# Fitting a nanobody to a HicA toxin

The surface covered by this nanobody belongs to a bacterial HicA-family toxin, part of a toxin-antitoxin addiction module. It combines helices bearing hydrophobic and charged side chains with a loop, set between strands, that presents a proline and a glutamate.

Target sequence: MTRLRLVTYRELRKVAESCGFEWKRRQGSHNSFKNPEGRIIVIPDHGAQVIVRPLLRKILRDMGISVDEYHKILEKL

Starting nanobody: QLQLVESGGGLVQAGGSMRLSCAASRNIIGYKIGWHRQAPGKQRELVAKITIVSTDYADSVKGRFTISRDNTKNTVYLQMNSLKVEDTAVYYCAARPYASSRLYWGQGTQVTVSS

A model of the two together, with the target as the first chain:
Amino acid sequence: MTRLRLVTYRELRKVAESCGFEWKRRQGSHNSFKNPEGRIIVIPDHGAQVIVRPLLRKILRDMGISVDEYHKILEKL
Amino acid sequence: QLQLVESGGGLVQAGGSMRLSCAASRNIIGYKIGWHRQAPGKQRELVAKITIVSTDYADSVKGRFTISRDNTKNTVYLQMNSLKVEDTAVYYCAARPYASSRLYWGQGTQVTVSS
């Protein structure tokens, strides 16, 4: 049984960096990252608060990774 | 634009070894990288693939070929051991970003295995 593991900004930033996304700027809680192809994603930073499941799913989709890939990346962090 | 340049091909005796290199024009961390080959009169086939979490190989090369990467040199390698005449082909490096369907190809390097 594979559940989508919820994480904070800190962990999801590391996942994004593993996929080639680099931090570019912050506005409020919103952190923008850009990959080499110019794709931009935004990850909110609310400290210890996990990123809610619907938003996490959207961000993973925008990073171009499956849930299985995401879990494997988390295991190697 | 990502550019890929293969090198290291040439003539080798059956049973021999050869290492191919794929040099990228920029950081490859955000890319899935593969080696493909095309023998005369045949369709191009995937030989090996490397991602941030795994490697994968065609059945015909398992145990003989090893894909690896050096992120400090922006380079992916294909180590080919126990070469067979059937491995004769043009070998191409290909890259796909995680967040894109775009596929970048190198120009290819010829590998010829003689008996």

All structures and binding outcomes here are computed, not measured. Residues are numbered sequentially along each chain, without an antibody numbering scheme. Each step mutates the reference, the best nanobody so far, in its binding loops, CDR1 to CDR3.

## 1. Y31H + Y98E

In CDR1, Y31 rests on target P36 and hydrogen-bonds to E37; in CDR3, Y98 lies against target I65. Can histidine and glutamate replace these tyrosines?

Result: Predicted affinity decreases sharply. The variant cannot be placed reliably, so its contacts are unknown. Putting a charge beside the target's hydrophobic I65 is one plausible cost.

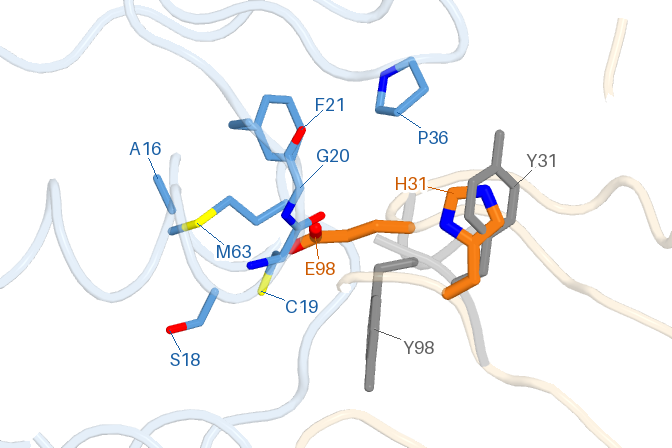
Y31H + Y98E laid onto the reference pose near target C19, F21 and P36, with old side chains gray, new ones orange and target residues blue. Dashes in these pictures mark polar contacts in a single prediction; the description keeps to bonds found in a majority of the models.

## 2. G30N + P97N + Y104K

G30 grazes target C19 and G20. P97 and Y104 lean on target E37, which Y104 also hydrogen-bonds. What happens with asparagines and a lysine here?

Result: The variant is expected to be a much weaker binder, and no dependable pose emerges. Lysine could in principle pair with glutamate, but losing the ring or reshaping the loops may outweigh that.

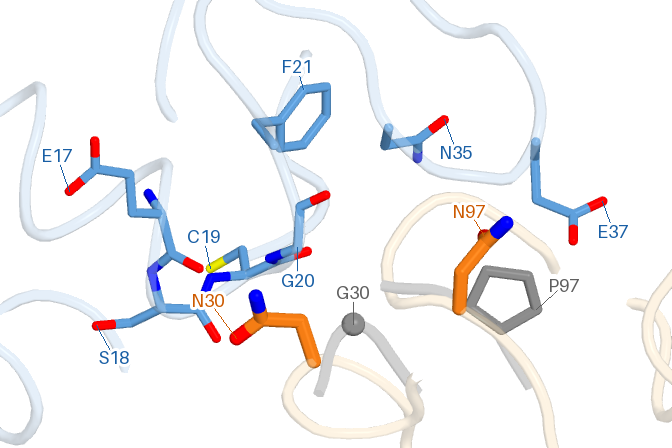
G30N and P97N laid onto the reference pose near target C19, G20 and E37.

## 3. R26L + Y31F

R26 forms a salt bridge with target E37 and hydrogen-bonds to the P36 backbone. Y31 touches target P36 and hydrogen-bonds to E37. How do nonpolar replacements fare?

Result: Predicted affinity decreases. The pose is uncertain, but neither new side chain can hydrogen-bond to a carboxylate, which probably matters at target E37.

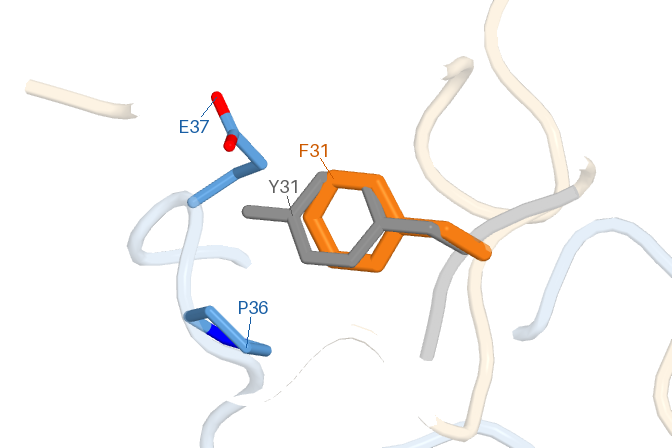
Y31F laid onto the reference pose beside target P36 and E37.

## 4. R102E + Y104P

R102 only brushes target E37, whereas Y104 lies against it and donates a hydrogen bond. What do glutamate and proline do to this end of CDR3?

Result: A weaker binder is expected, again without a trustworthy pose. The added acid may repel target E37, while proline removes the hydroxyl and constrains the backbone.

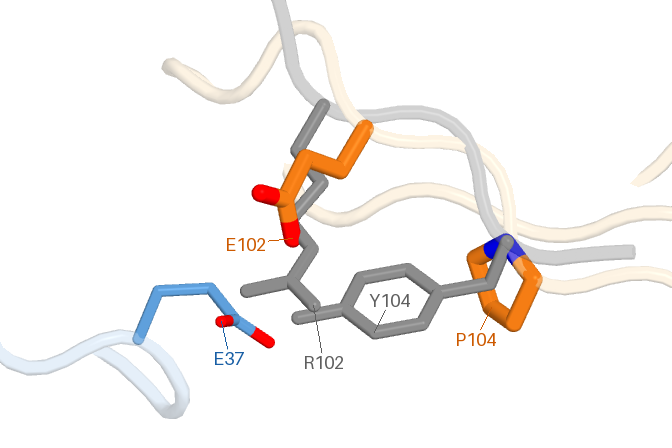
R102E + Y104P beside target E37.

## 5. I29K + A99G

I29 skims target E17, S18 and G20. A99 sits against target R39 and M63, with a backbone hydrogen bond to R39. What follows from adding a charge and removing a methyl group?

Result: Predicted affinity increases, and this becomes the reference. K29 skims the same residues, while G99 trades alanine's contacts for a backbone-to-backbone hydrogen bond with target M63. Glycine may let CDR3 approach more closely, though lysine could also contribute.

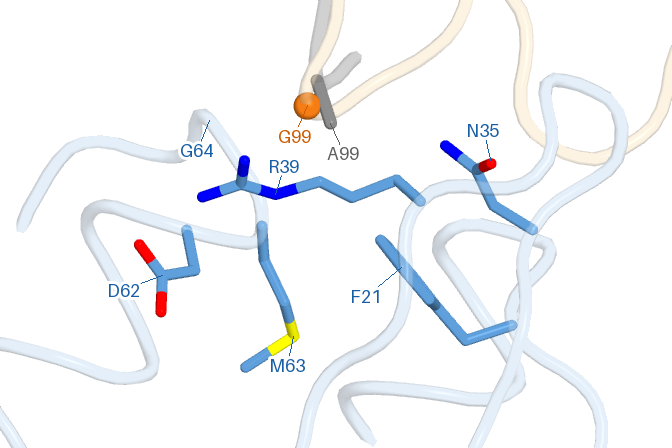
A99G among target N35, R39 and M63.

## 6. I52V

In CDR2, I52 touches the target's helical residues S18 and I73. Does trimming one carbon matter?

Result: The variant is expected to be a stronger binder and is carried forward. V52 touches the same residues, so the contacts do not explain the gain.

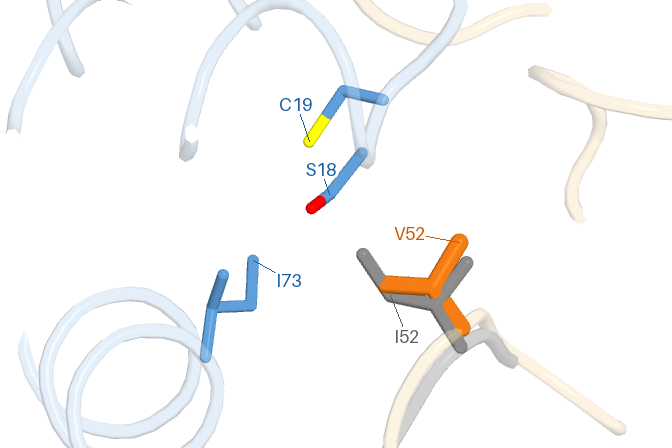
I52V beside target S18, C19 and I73.

## 7. V52L + G99A + S100T

V52 contacts target S18 and I73, and the G99 backbone now hydrogen-bonds to target R39 as well as M63. S100 has no steady partner. What does an extra carbon at each position do?

Result: Predicted affinity decreases. L52 exchanges target I73 for C19, A99 loses the bond to target M63, and T100 makes only glancing contact. K32 gains a salt bridge to target E69, but Y98 loses a backbone bond to target N35. The added bulk may shift the loops.

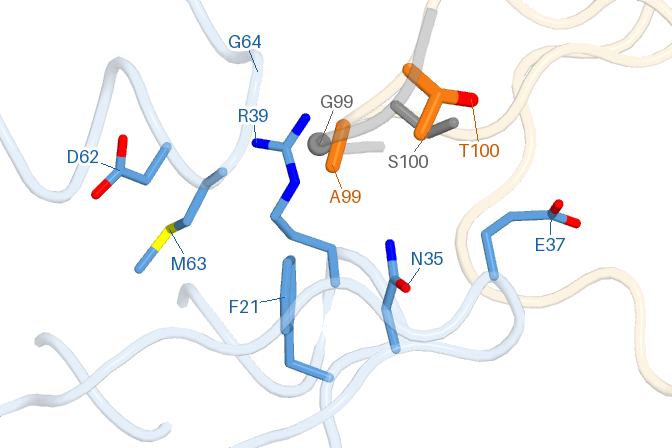
G99A and S100T near target N35, E37, R39 and M63.

## 8. K32R + T55E + L103E

In the reference, K32 just reaches target G64, while T55 and L103 make no lasting contact. How do an arginine and two glutamates change things?

Result: A stronger binder is expected, and all three mutations are kept. R32 hydrogen-bonds to the target's G64 backbone and forms a salt bridge with E69. Arginine's broad guanidinium group suits such bridging and may explain the gain, although the glutamates, still without steady contacts, could act indirectly.

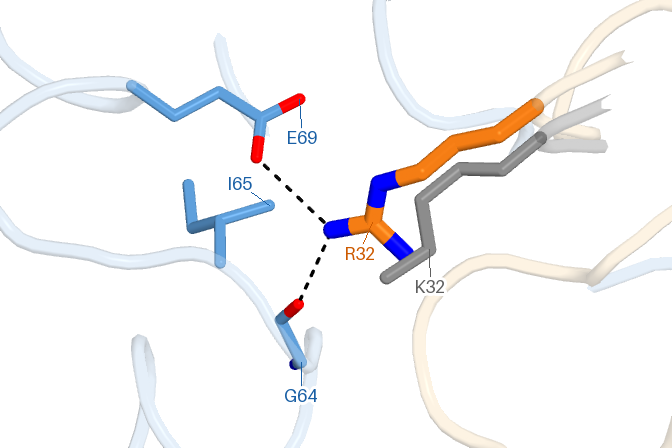
K32R beside target G64, I65 and E69.

## 9. I28L + P97A

I28 has no stable contact with the target, and P97 presses on target E37. What happens with leucine at the first position and alanine at the second?

Result: Predicted affinity increases greatly, giving a new reference. L28 still lacks a partner, and A97 only grazes target N35, P36 and E37. V52 leaves target S18, but S100 now hydrogen-bonds to target N35 and rests on E37. Removing proline's constraint may let CDR3 resettle, though neither mutation is tested alone.

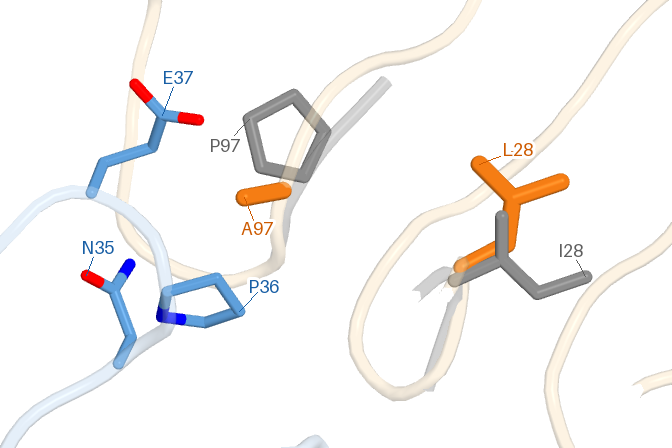
I28L + P97A with target N35, P36 and E37.

## 10. R26G + G99N

R26 pairs with target E37, and the G99 backbone bonds to target R39 and M63. What if the first loses its side chain and the second gains one?

Result: The variant is expected to be a far weaker binder. N99 keeps the bond to target M63 and adds one to the D62 backbone, but loses R39. The R26 salt bridge and the S100 bond to target N35 also vanish, and these losses probably outweigh the new contacts.

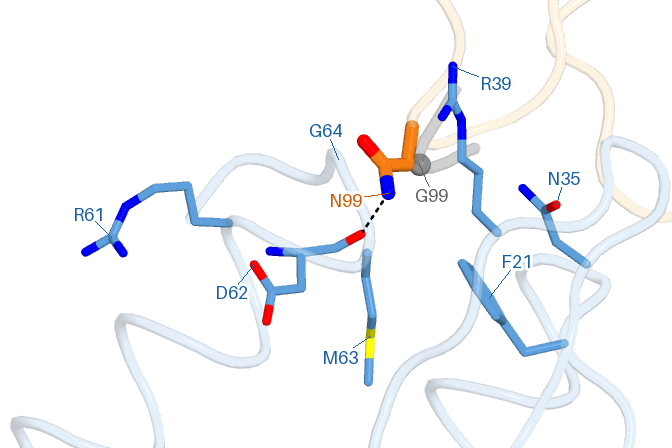
G99N among target R39, D62 and M63.

## 11. K29D + Y98F

K29 lightly touches target E17 and P36. Y98 nestles against target C19, I65 and E69, hydrogen-bonding to E69 and, through backbone, to N35. What comes of reversing a charge and deleting a hydroxyl?

Result: Predicted affinity decreases. D29 remains peripheral, and F98 keeps every partner except target E69. This suggests that the hydroxyl is useful, although an aspartate near the target's E17 could also be unfavorable.

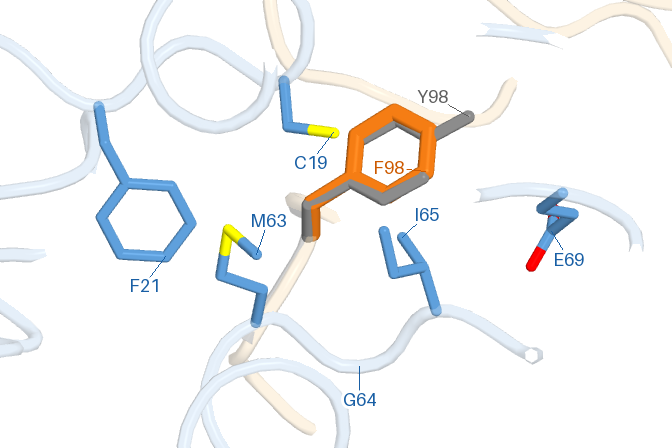
Y98F beside target C19, I65 and E69.

## 12. G99Y

G99 holds target R39 and M63 through backbone alone. What does an aromatic ring do here?

Result: Predicted affinity drops steeply. Y99 lies against target R39, D62 and G64, but the backbone bonds disappear, and S100 loses target N35 and E37. The ring probably props the loop away from the surface.

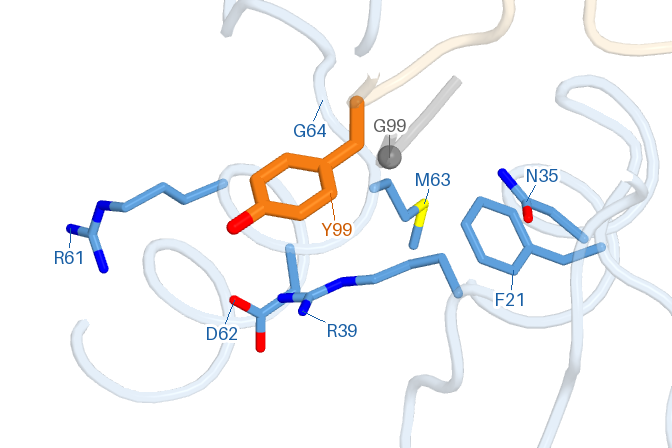
G99Y among target R39, D62, M63 and G64.

## 13. G99D + S100N

G99 bonds to target R39 and M63, while S100 bonds to target N35 and touches E37. Does an acid near that arginine, with an amide next door, suit the site?

Result: A much weaker binder is expected. D99 touches target R39 without a salt bridge and hydrogen-bonds to N35. The backbone bonds of binder positions 98 and 99 are lost, and N100 disengages. New CDR1 contacts apparently cannot compensate.

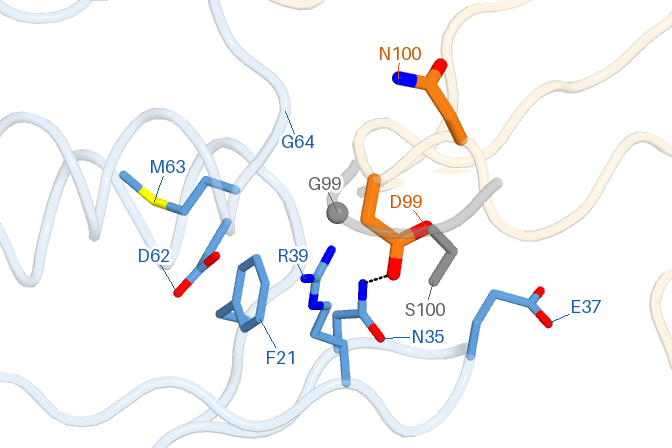
G99D + S100N near target N35, E37, R39 and M63.

## 14. V52L + Y98F

V52 rests on target I73, and Y98 engages target C19, N35, I65 and E69. How does a more hydrophobic pair perform?

Result: Predicted affinity decreases. L52 touches target S18 instead of I73, and F98 lets go of target E69. Each repeats a loss seen in step 7 or 11, so either could be responsible.

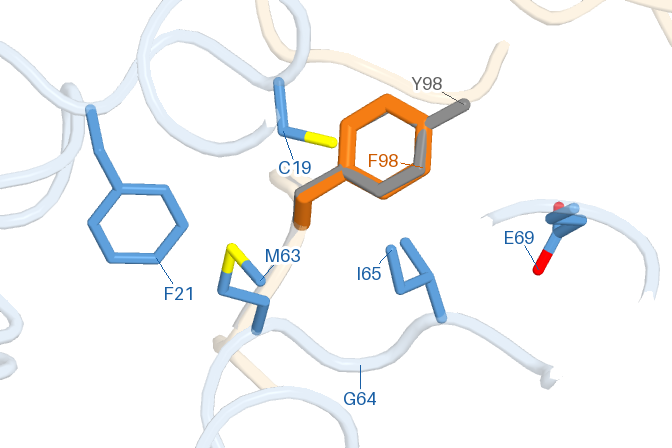
Y98F with target C19, F21, I65 and E69.

## 15. K29N + S100R

K29 brushes target E17 and P36, while S100 bonds to target N35 and sits against E37. What happens when arginine is placed near that glutamate and the lysine becomes neutral?

Result: The variant is expected to bind far more weakly. N29 stays marginal. R100 touches target E37 and R39 and bonds to the E37 backbone, but forms no salt bridge and loses N35. That loss, and the like charge of target R39, may explain the decrease.

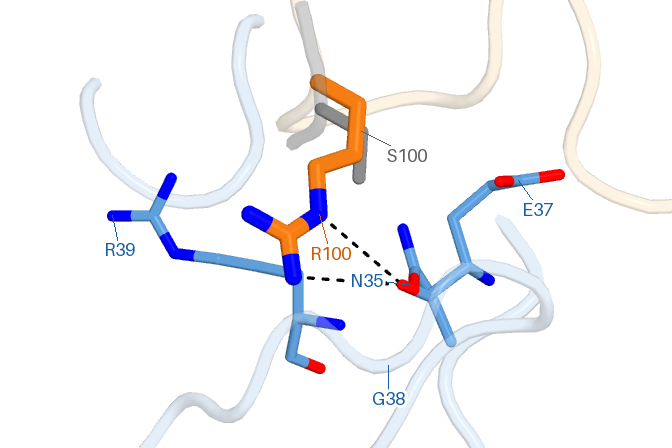
S100R beside target N35, E37 and R39.

## 16. G99A

G99 makes its backbone bonds to target R39 and M63. What does restoring the original methyl group do on its own?

Result: Predicted affinity decreases. A99 touches target M63 and keeps that bond but loses R39, while S100 loses its bond to target N35. Even a methyl seems to disturb this loop, supporting a role for glycine in step 5.

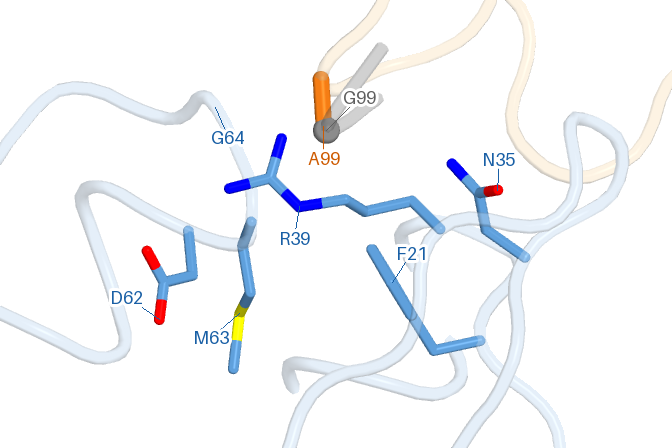
G99A near target N35, R39 and M63.

## 17. Y31F + Y98R + Y104S

Y31 and Y104 hydrogen-bond to target E37, and Y98 to target E69. Can phenylalanine, arginine and serine stand in for these tyrosines?

Result: Predicted affinity falls sharply. R98 forms a salt bridge with target E69 and bonds to the G64 backbone, but binder R32 loses those same interactions. Meanwhile F31, S104 and R26 all lack contact with target E37. The arginines seem to compete for one glutamate while the other is left short of partners.

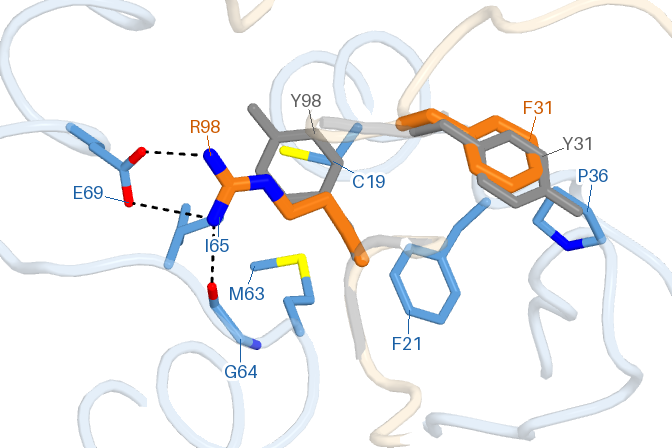
Y31F and Y98R with target P36, G64, I65 and E69.

## What this target wants from a binder

The best design is the reference from step 9, carrying I28L + I29K + K32R + I52V + T55E + P97A + A99G + L103E. It is expected to be a far stronger binder than the start, and its interface is modelled with confidence.

Final nanobody: QLQLVESGGGLVQAGGSMRLSCAASRNLKGYRIGWHRQAPGKQRELVAKITVVSEDYADSVKGRFTISRDNTKNTVYLQMNSLKVEDTAVYYCAARAYGSSREYWGQGTQVTVSS

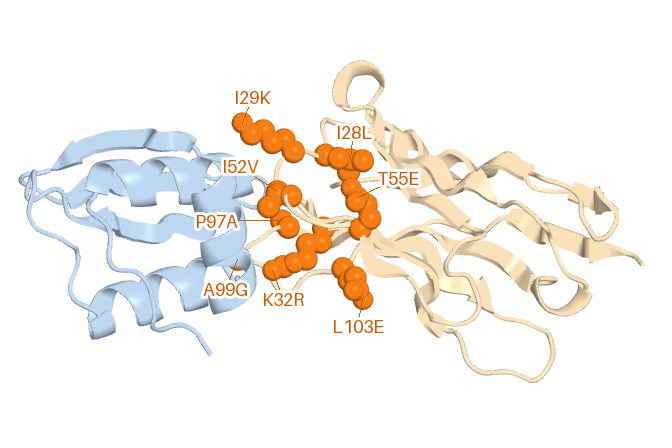
The final complex, with the target pale blue, the binder pale orange and side chains that differ from the start as orange spheres.

The predictions favor surrounding target E37 with a positive charge and hydrogen-bond donors, supplied by binder R26, Y31 and Y104. At target E69 they favor binder R32 alongside Y98, whose ring also covers target C19 and I65. Small hydrophobic side chains suit the helix at target K72 and I73: binder V52 is preferred to isoleucine, while V53 makes contact but is never varied.

In CDR3, the predictions favor glycine at 99, bonding through backbone to target R39 and M63, and a small polar serine at 100 that reaches target N35, an arrangement seen with alanine at 97.

They disfavor any tested side chain at binder position 99, bulk at 100, leucine at 52 and removal of the interface tyrosines' hydroxyls. Only the preferences for V52 and G99 rest on single mutations; the others are inferred from combined changes.